Researcher: The target is a bacterial DUF488 domain-containing protein. Its site is mostly helical, with nonpolar and charged side chains close together.

Target sequence: MSKTFVTTIGFTKTNAEGFFERLLSAGVKKVVDVRLHNTSQLAGFAKADDLSYFLRKLGAIQYVHQPLLAPTDTMLKAYKKEKGEWSVYEDRFLGLMRERKIETRLKPEMLEGACLLCSEATPHHCHRRLVVEYLNGKWGETLAVKHL

Starting minibinder, 71 residues: GNADEAERRRFKAEFERFIELAKQGDLTRADRREAFALYFEMFSKFGKENDDEIYSLFDELIRNGVFRFRQ

How do they meet?

Modeller: Every structure and outcome here is computed, with effects on binding inferred from models of the complex rather than measured. The binder's second and third helices cover target F20, F45, Y53, F54 and L58, with target E17, D50 and K57 alongside. Each trial modifies the best design so far and is compared with it.

Researcher: What happens with R68L and F69L, in the binder's tail loop?

Modeller: R68 has no lasting contact, while F69 rests against target E21, L24 and L58. The modelled interface improves, and both substitutions are kept. L68 stays unengaged, L69 only grazes target L58, and binder Y55 leaves target F54, so the contacts don't explain the gain.

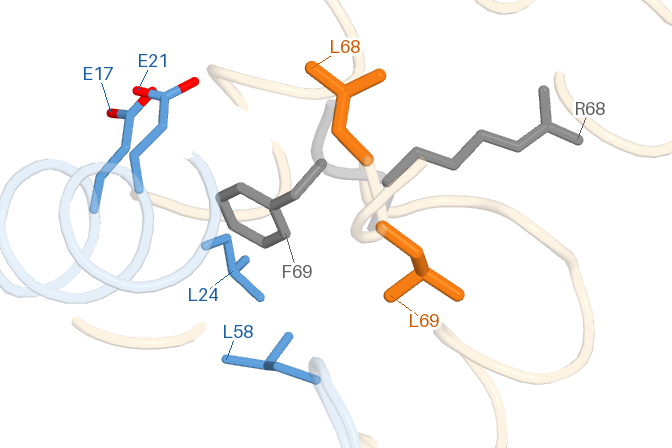
F69L and R68L near target E17, E21, L24 and L58, with old side chains gray, new ones orange and target residues blue. Here and below, any dashes link polar atoms that lie close in one sampled model; only those that persist from model to model count as bonds in the text.

Researcher: And I62D in helix 3, with R70M in the tail?

Modeller: I62 lies against target K57, and R70 hydrogen-bonds to the target's G59 backbone, near the like charge of target K29. Predicted affinity is far lower, so neither is kept. D62 hardly reaches K57, while M70 meets target L24 and S25. Losing either the nonpolar contact or the hydrogen bond could be responsible.

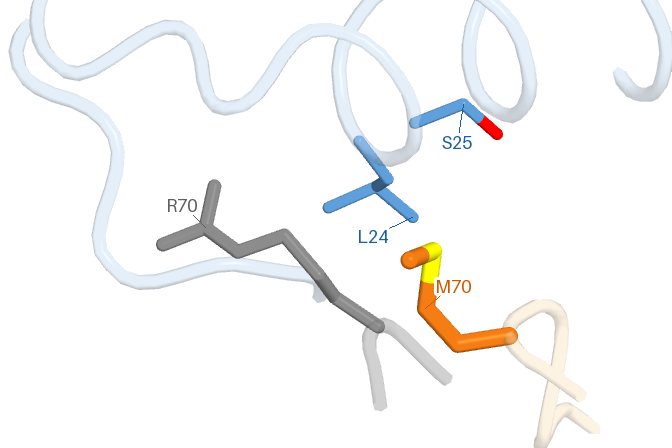
R70M near target L24 and S25, with the old binder laid onto the new pose.

Researcher: What about F43I in helix 2 and S56A in helix 3?

Modeller: F43 sits against target F45, D50 and F54, whereas S56 has no regular partner. The modelled interaction gets much weaker, and the pair is dropped. The binder can no longer be placed reliably. Loss of the ring is a plausible cause, though it isn't isolated.

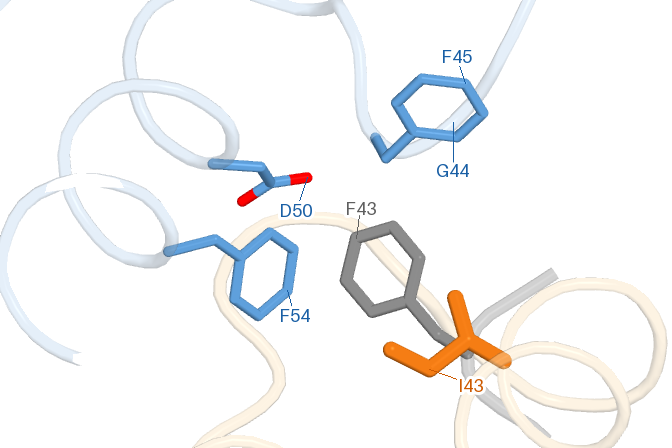
F43I beside target G44, F45, D50 and F54.

Researcher: How do A37R in helix 2 and D51R in helix 3 fare?

Modeller: A37 brushes target E17, and D51 makes no consistent contact. Predicted affinity is higher, and both carry forward. R37 still only brushes E17, but R51 forms salt bridges with target D49 and D50, while binder R33 loses one with target E21. Replacing a negative charge with a positive one beside two aspartates probably helps.

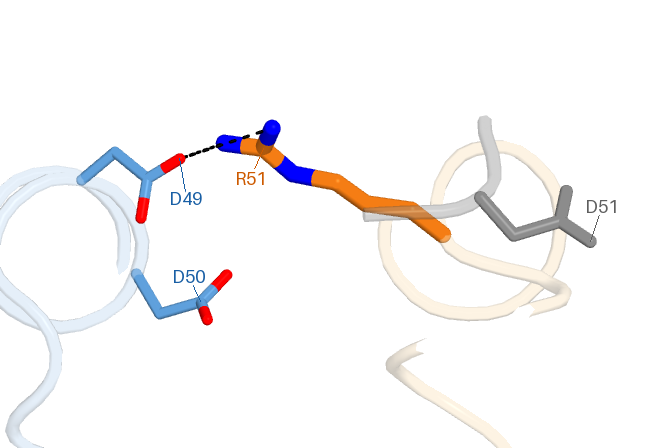
D51R beside target D49 and D50.

Researcher: Suppose the binder takes F43W and R51K.

Modeller: F43 contacts target F45, D50 and F54, and R51 pairs with the two aspartates. The modelled interface deteriorates sharply, so both are discarded. W43 adds target G44, while binder F40 loses target F45. K51 retains both salt bridges, close to the target's positive K47. The larger ring may disturb its neighbour's packing.

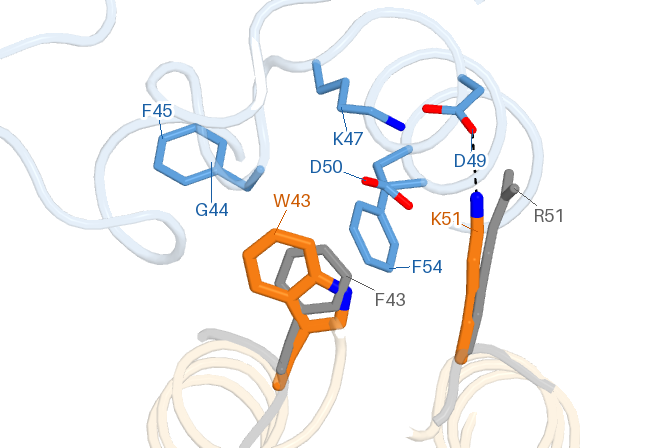
F43W and R51K with target G44, F45, K47, D49, D50 and F54.

Researcher: What of D26E in a loop and K48E in helix 2?

Modeller: D26 has no stable contact, and K48 skims target Q41. Predicted affinity is essentially unchanged, and the best design so far stands. Each glutamate behaves like the residue it replaces. Binder R51 loses its bridge to target D49, which suggests that this bridge is dispensable.

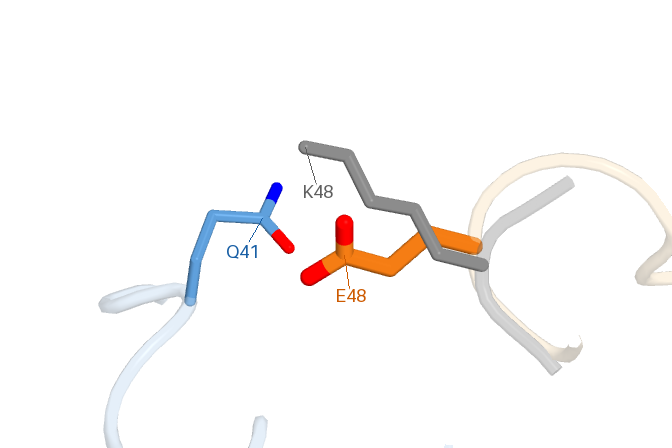
K48E beside target Q41.

Researcher: And F40Y in helix 2 with F58H in helix 3?

Modeller: F40 nestles among target A16, F20, F45 and F54, and F58 among target Y53, F54, K57 and L58. The modelled interaction becomes far weaker, and neither stays. No dependable binding arrangement emerges. Both substitutions bring polar groups to a largely nonpolar surface, where shedding their water is probably costly.

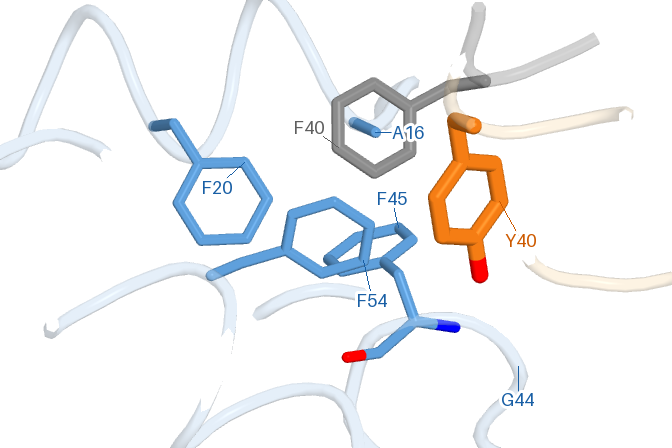
F40Y among target A16, F20, G44, F45 and F54.

Researcher: What do F36V and F43W do, both in helix 2?

Modeller: F36 covers target E17, F20 and L58, and F43 covers target F45, D50 and F54. Predicted affinity is much lower, so the pair is set aside. V36 holds only E17, and W43 again reaches target G44. Valine seems too short to span the patch, though tryptophan may contribute to the loss.

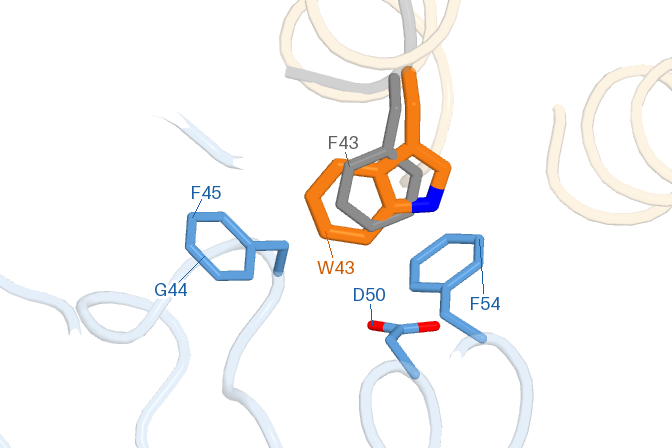
F43W beside target G44, F45, D50 and F54.

Researcher: How about K48E together with F58Y?

Modeller: K48 lightly touches target Q41, and F58 lies on target Y53, F54, K57 and L58. There is a large deterioration in the modelled interface, and neither is retained. E48 has no steady partner. Y58 hydrogen-bonds to the target's F54 backbone but loses target L58. Since K48E was tolerated alongside D26E, the hydroxyl is the likelier cause, perhaps by shifting the ring.

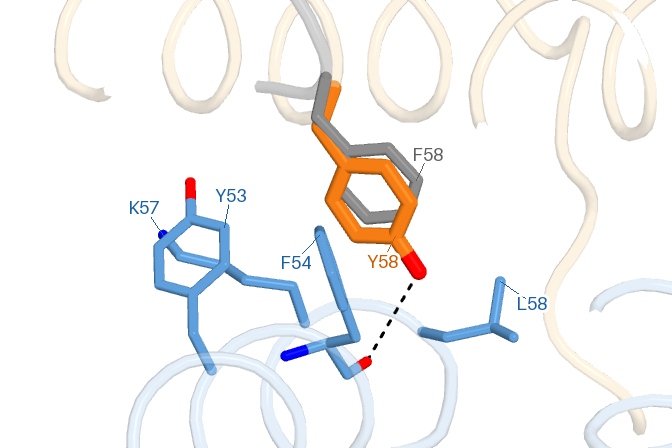
F58Y among target Y53, F54, K57 and L58.

Researcher: What follows from F58L and D59I, neighbours in helix 3?

Modeller: F58 has those same partners, while D59 hydrogen-bonds to target Y53 and forms a salt bridge with target K57. The modelled interaction weakens greatly, so both are dropped. The new leucine misses target L58, and I59 merely leans on K57. Reduced nonpolar coverage and the lost polar bonds could each matter.

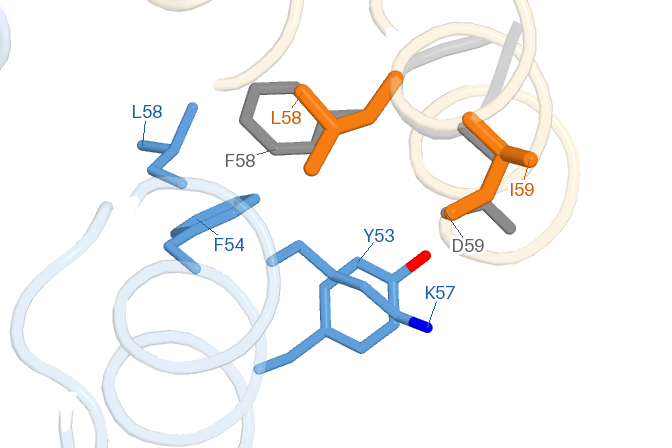
F58L and D59I with target Y53, F54, K57 and L58.

Researcher: And R51K paired with R70N?

Modeller: R51 bridges target D49 and D50, and R70 now just grazes target L24. The modelled interface is about as good as before, and the pair isn't adopted. K51 preserves both bridges despite nearby target K47, and N70 rests on L24. Either positive residue seems to serve at 51, which points to tryptophan in the earlier F43W and R51K trial.

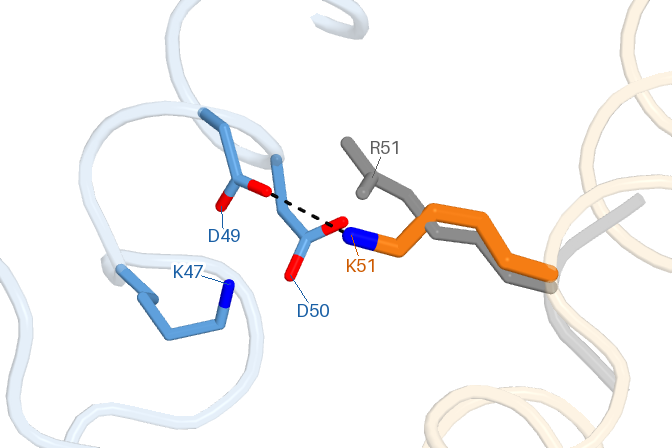
R51K near target K47, D49 and D50.

Researcher: What happens with R37E and F43V?

Modeller: R37 is in marginal contact with target E17, and F43 sits on target F45, D50 and F54. Predicted affinity ends up far lower, and neither is kept. E37 meets target N15 but lies near the negative E17, while V43 scarcely reaches target G44, D50 and F54. Charge repulsion may compound the loss of packing.

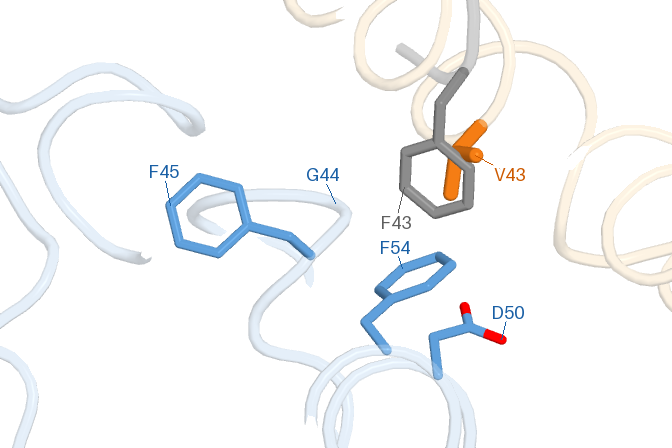
F43V beside target G44, F45, D50 and F54.

Researcher: Consider Y39A in helix 2, with the reversal L69F.

Modeller: Y39 touches target F54, and L69 now touches target L24. The modelled interaction gets weaker, so both original residues remain. A39 still contacts F54, and F69 spreads over target E17, E21 and L24, but binder F58 loses target K57 and L58. Either size change might alter how the helices sit.

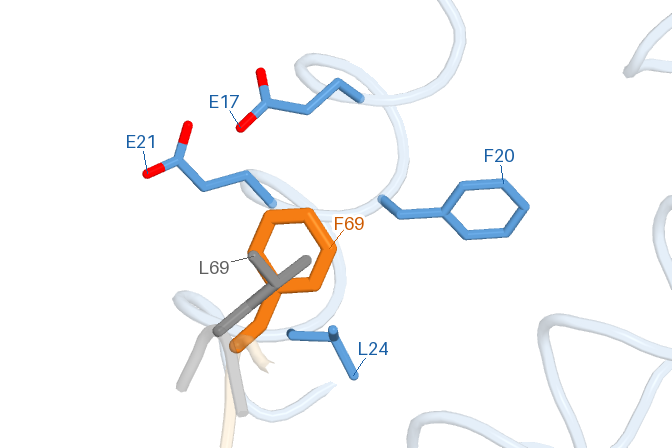
L69F near target E17, F20, E21 and L24.

Researcher: What about two tyrosines, F36Y and F40Y?

Modeller: F36 contacts target E17, F20 and L58, and F40 contacts target A16, F20, F45 and F54. The modelled interface deteriorates severely, and the pair is discarded. The binder's position becomes too uncertain to assign contacts. Burying hydroxyls here is probably unfavourable, although neither trial containing F40Y isolates it.

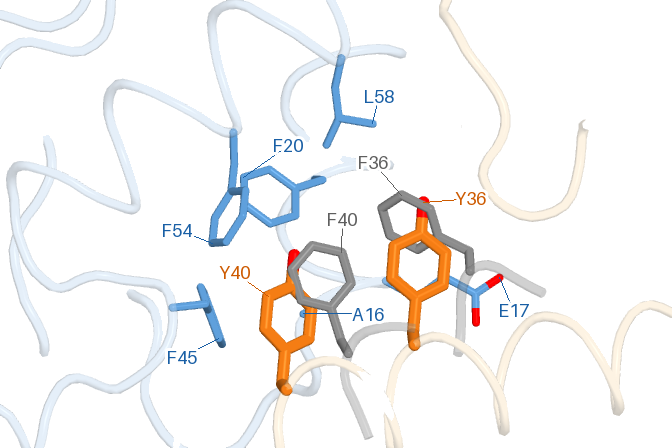
F40Y and F36Y with target A16, E17, F20, F45, F54 and L58.

Researcher: How do Y55H in helix 3 and R70H compare?

Modeller: Y55 hydrogen-bonds to target D50 and lies against target Y53, with a backbone hydrogen bond there too. R70 skims target L24. Predicted affinity is lower, so neither carries forward. H55 makes the same kinds of contact, and H70 settles on L24, leaving no clear explanation in the contacts.

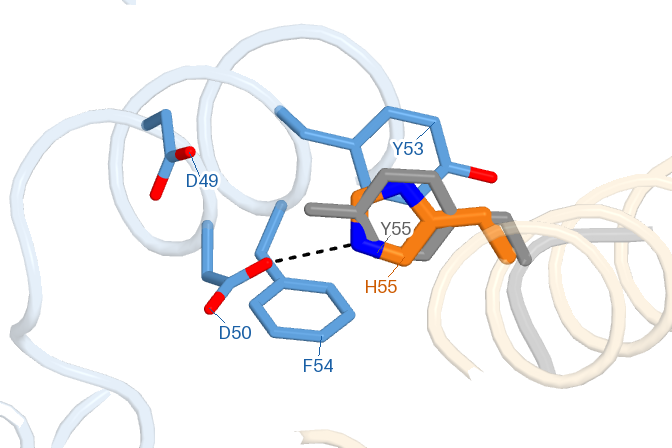
Y55H near target D49, D50, Y53 and F54.

Researcher: And Y55H with K48I instead?

Modeller: Y55 engages target D50 and Y53, while K48 only brushes target Q41. The result is a weaker modelled interaction, and both are dropped. I48 rests against Q41, and H55 again preserves the hydrogen bonds. With Y55H common to both trials, tyrosine's larger ring may simply fit better.

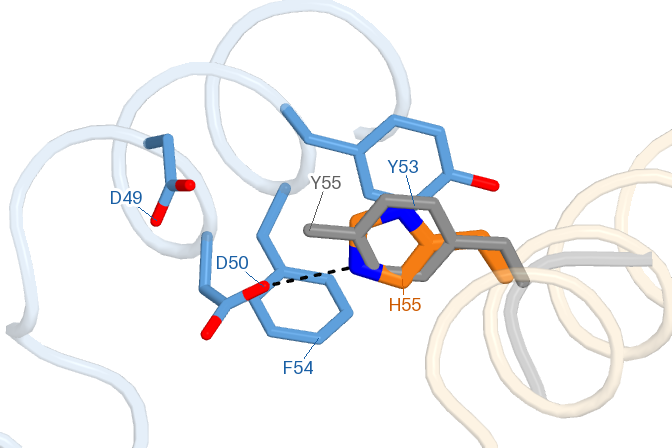
Y55H with target D49, D50, Y53 and F54.

Researcher: What do R33N and F43K do in helix 2?

Modeller: R33 grazes target E17, and F43 covers target F45, D50 and F54. Predicted affinity is much lower, and neither stays. N33 hydrogen-bonds to target N15 and has a backbone hydrogen bond with E17. K43 gains a salt bridge to D50 but loses F45, and binder F36 loses target L58. The new polar bonds apparently cannot replace aromatic packing.

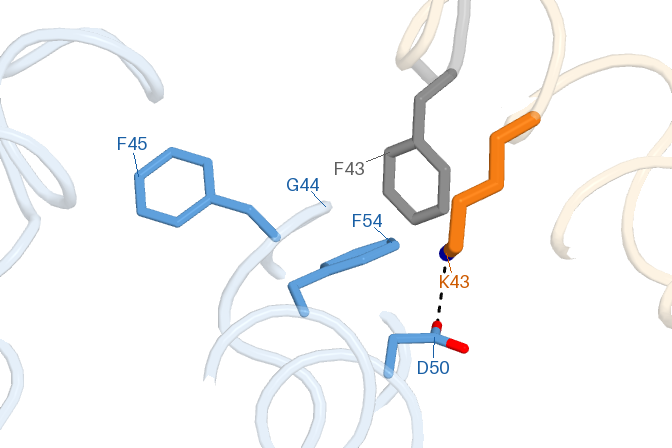
F43K beside target G44, F45, D50 and F54.

Researcher: What about D26E with I62L?

Modeller: D26 has no lasting contact, and I62 now only skims target K57 and L58. The modelled interaction gets stronger, and both are kept. E26 remains unengaged, while L62 settles against K57. Binder L69 gains target E21, and binder Q71 forms a hydrogen bond with target L58, backbone to backbone. Leucine's shape may seat the helix and tail better, though D26E could contribute.

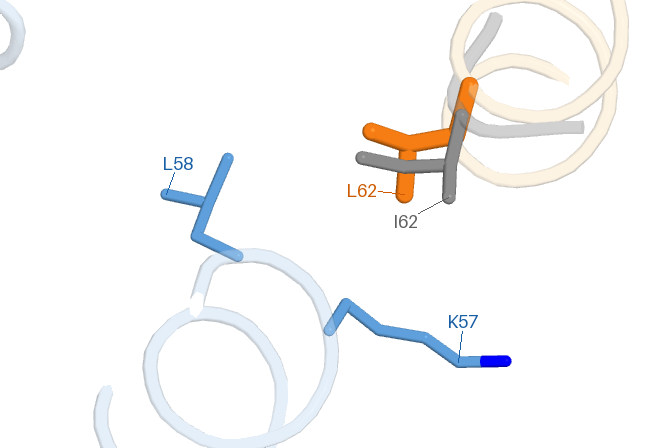
I62L beside target K57 and L58.

Researcher: Which design is best overall?

Modeller: The one carrying D26E, A37R, D51R, I62L, R68L and F69L. Its predicted affinity is far higher than the starting design's, and its interface is modelled with confidence.

Final sequence: GNADEAERRRFKAEFERFIELAKQGELTRADRREAFRLYFEMFSKFGKENRDEIYSLFDELLRNGVFLLRQ

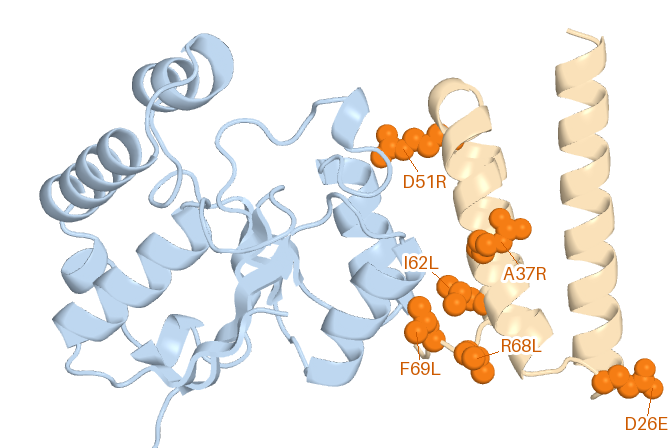
The whole final complex, with the target pale blue, the binder pale orange and side chains that differ from the start as orange spheres.

Researcher: So what does this target want from a binder?

Modeller: The predictions favor phenylalanines at binder positions 36, 40, 43 and 58, covering the nonpolar surface of target F20, F45, F54 and L58, with binder Y39 alongside. Around that core they favor matched polar groups: a positive residue at 51 facing target D49 and D50, tyrosine at 55 for target D50 and Y53, and aspartate at 59 for target Y53 and K57. Leucines at binder positions 62 and 69 suit the edge, while 26 and 48 appear more permissive.

Because the substitutions come in pairs, these individual preferences are inferences. Still, the predictions argue against shrinking the core rings, enlarging the one at 43, or making any of them more polar, even when that adds a hydrogen bond or salt bridge. They also suggest avoiding negative charges at binder positions 37 and 51, beside the target's acidic residues, and at 62, where a nonpolar side chain is favored.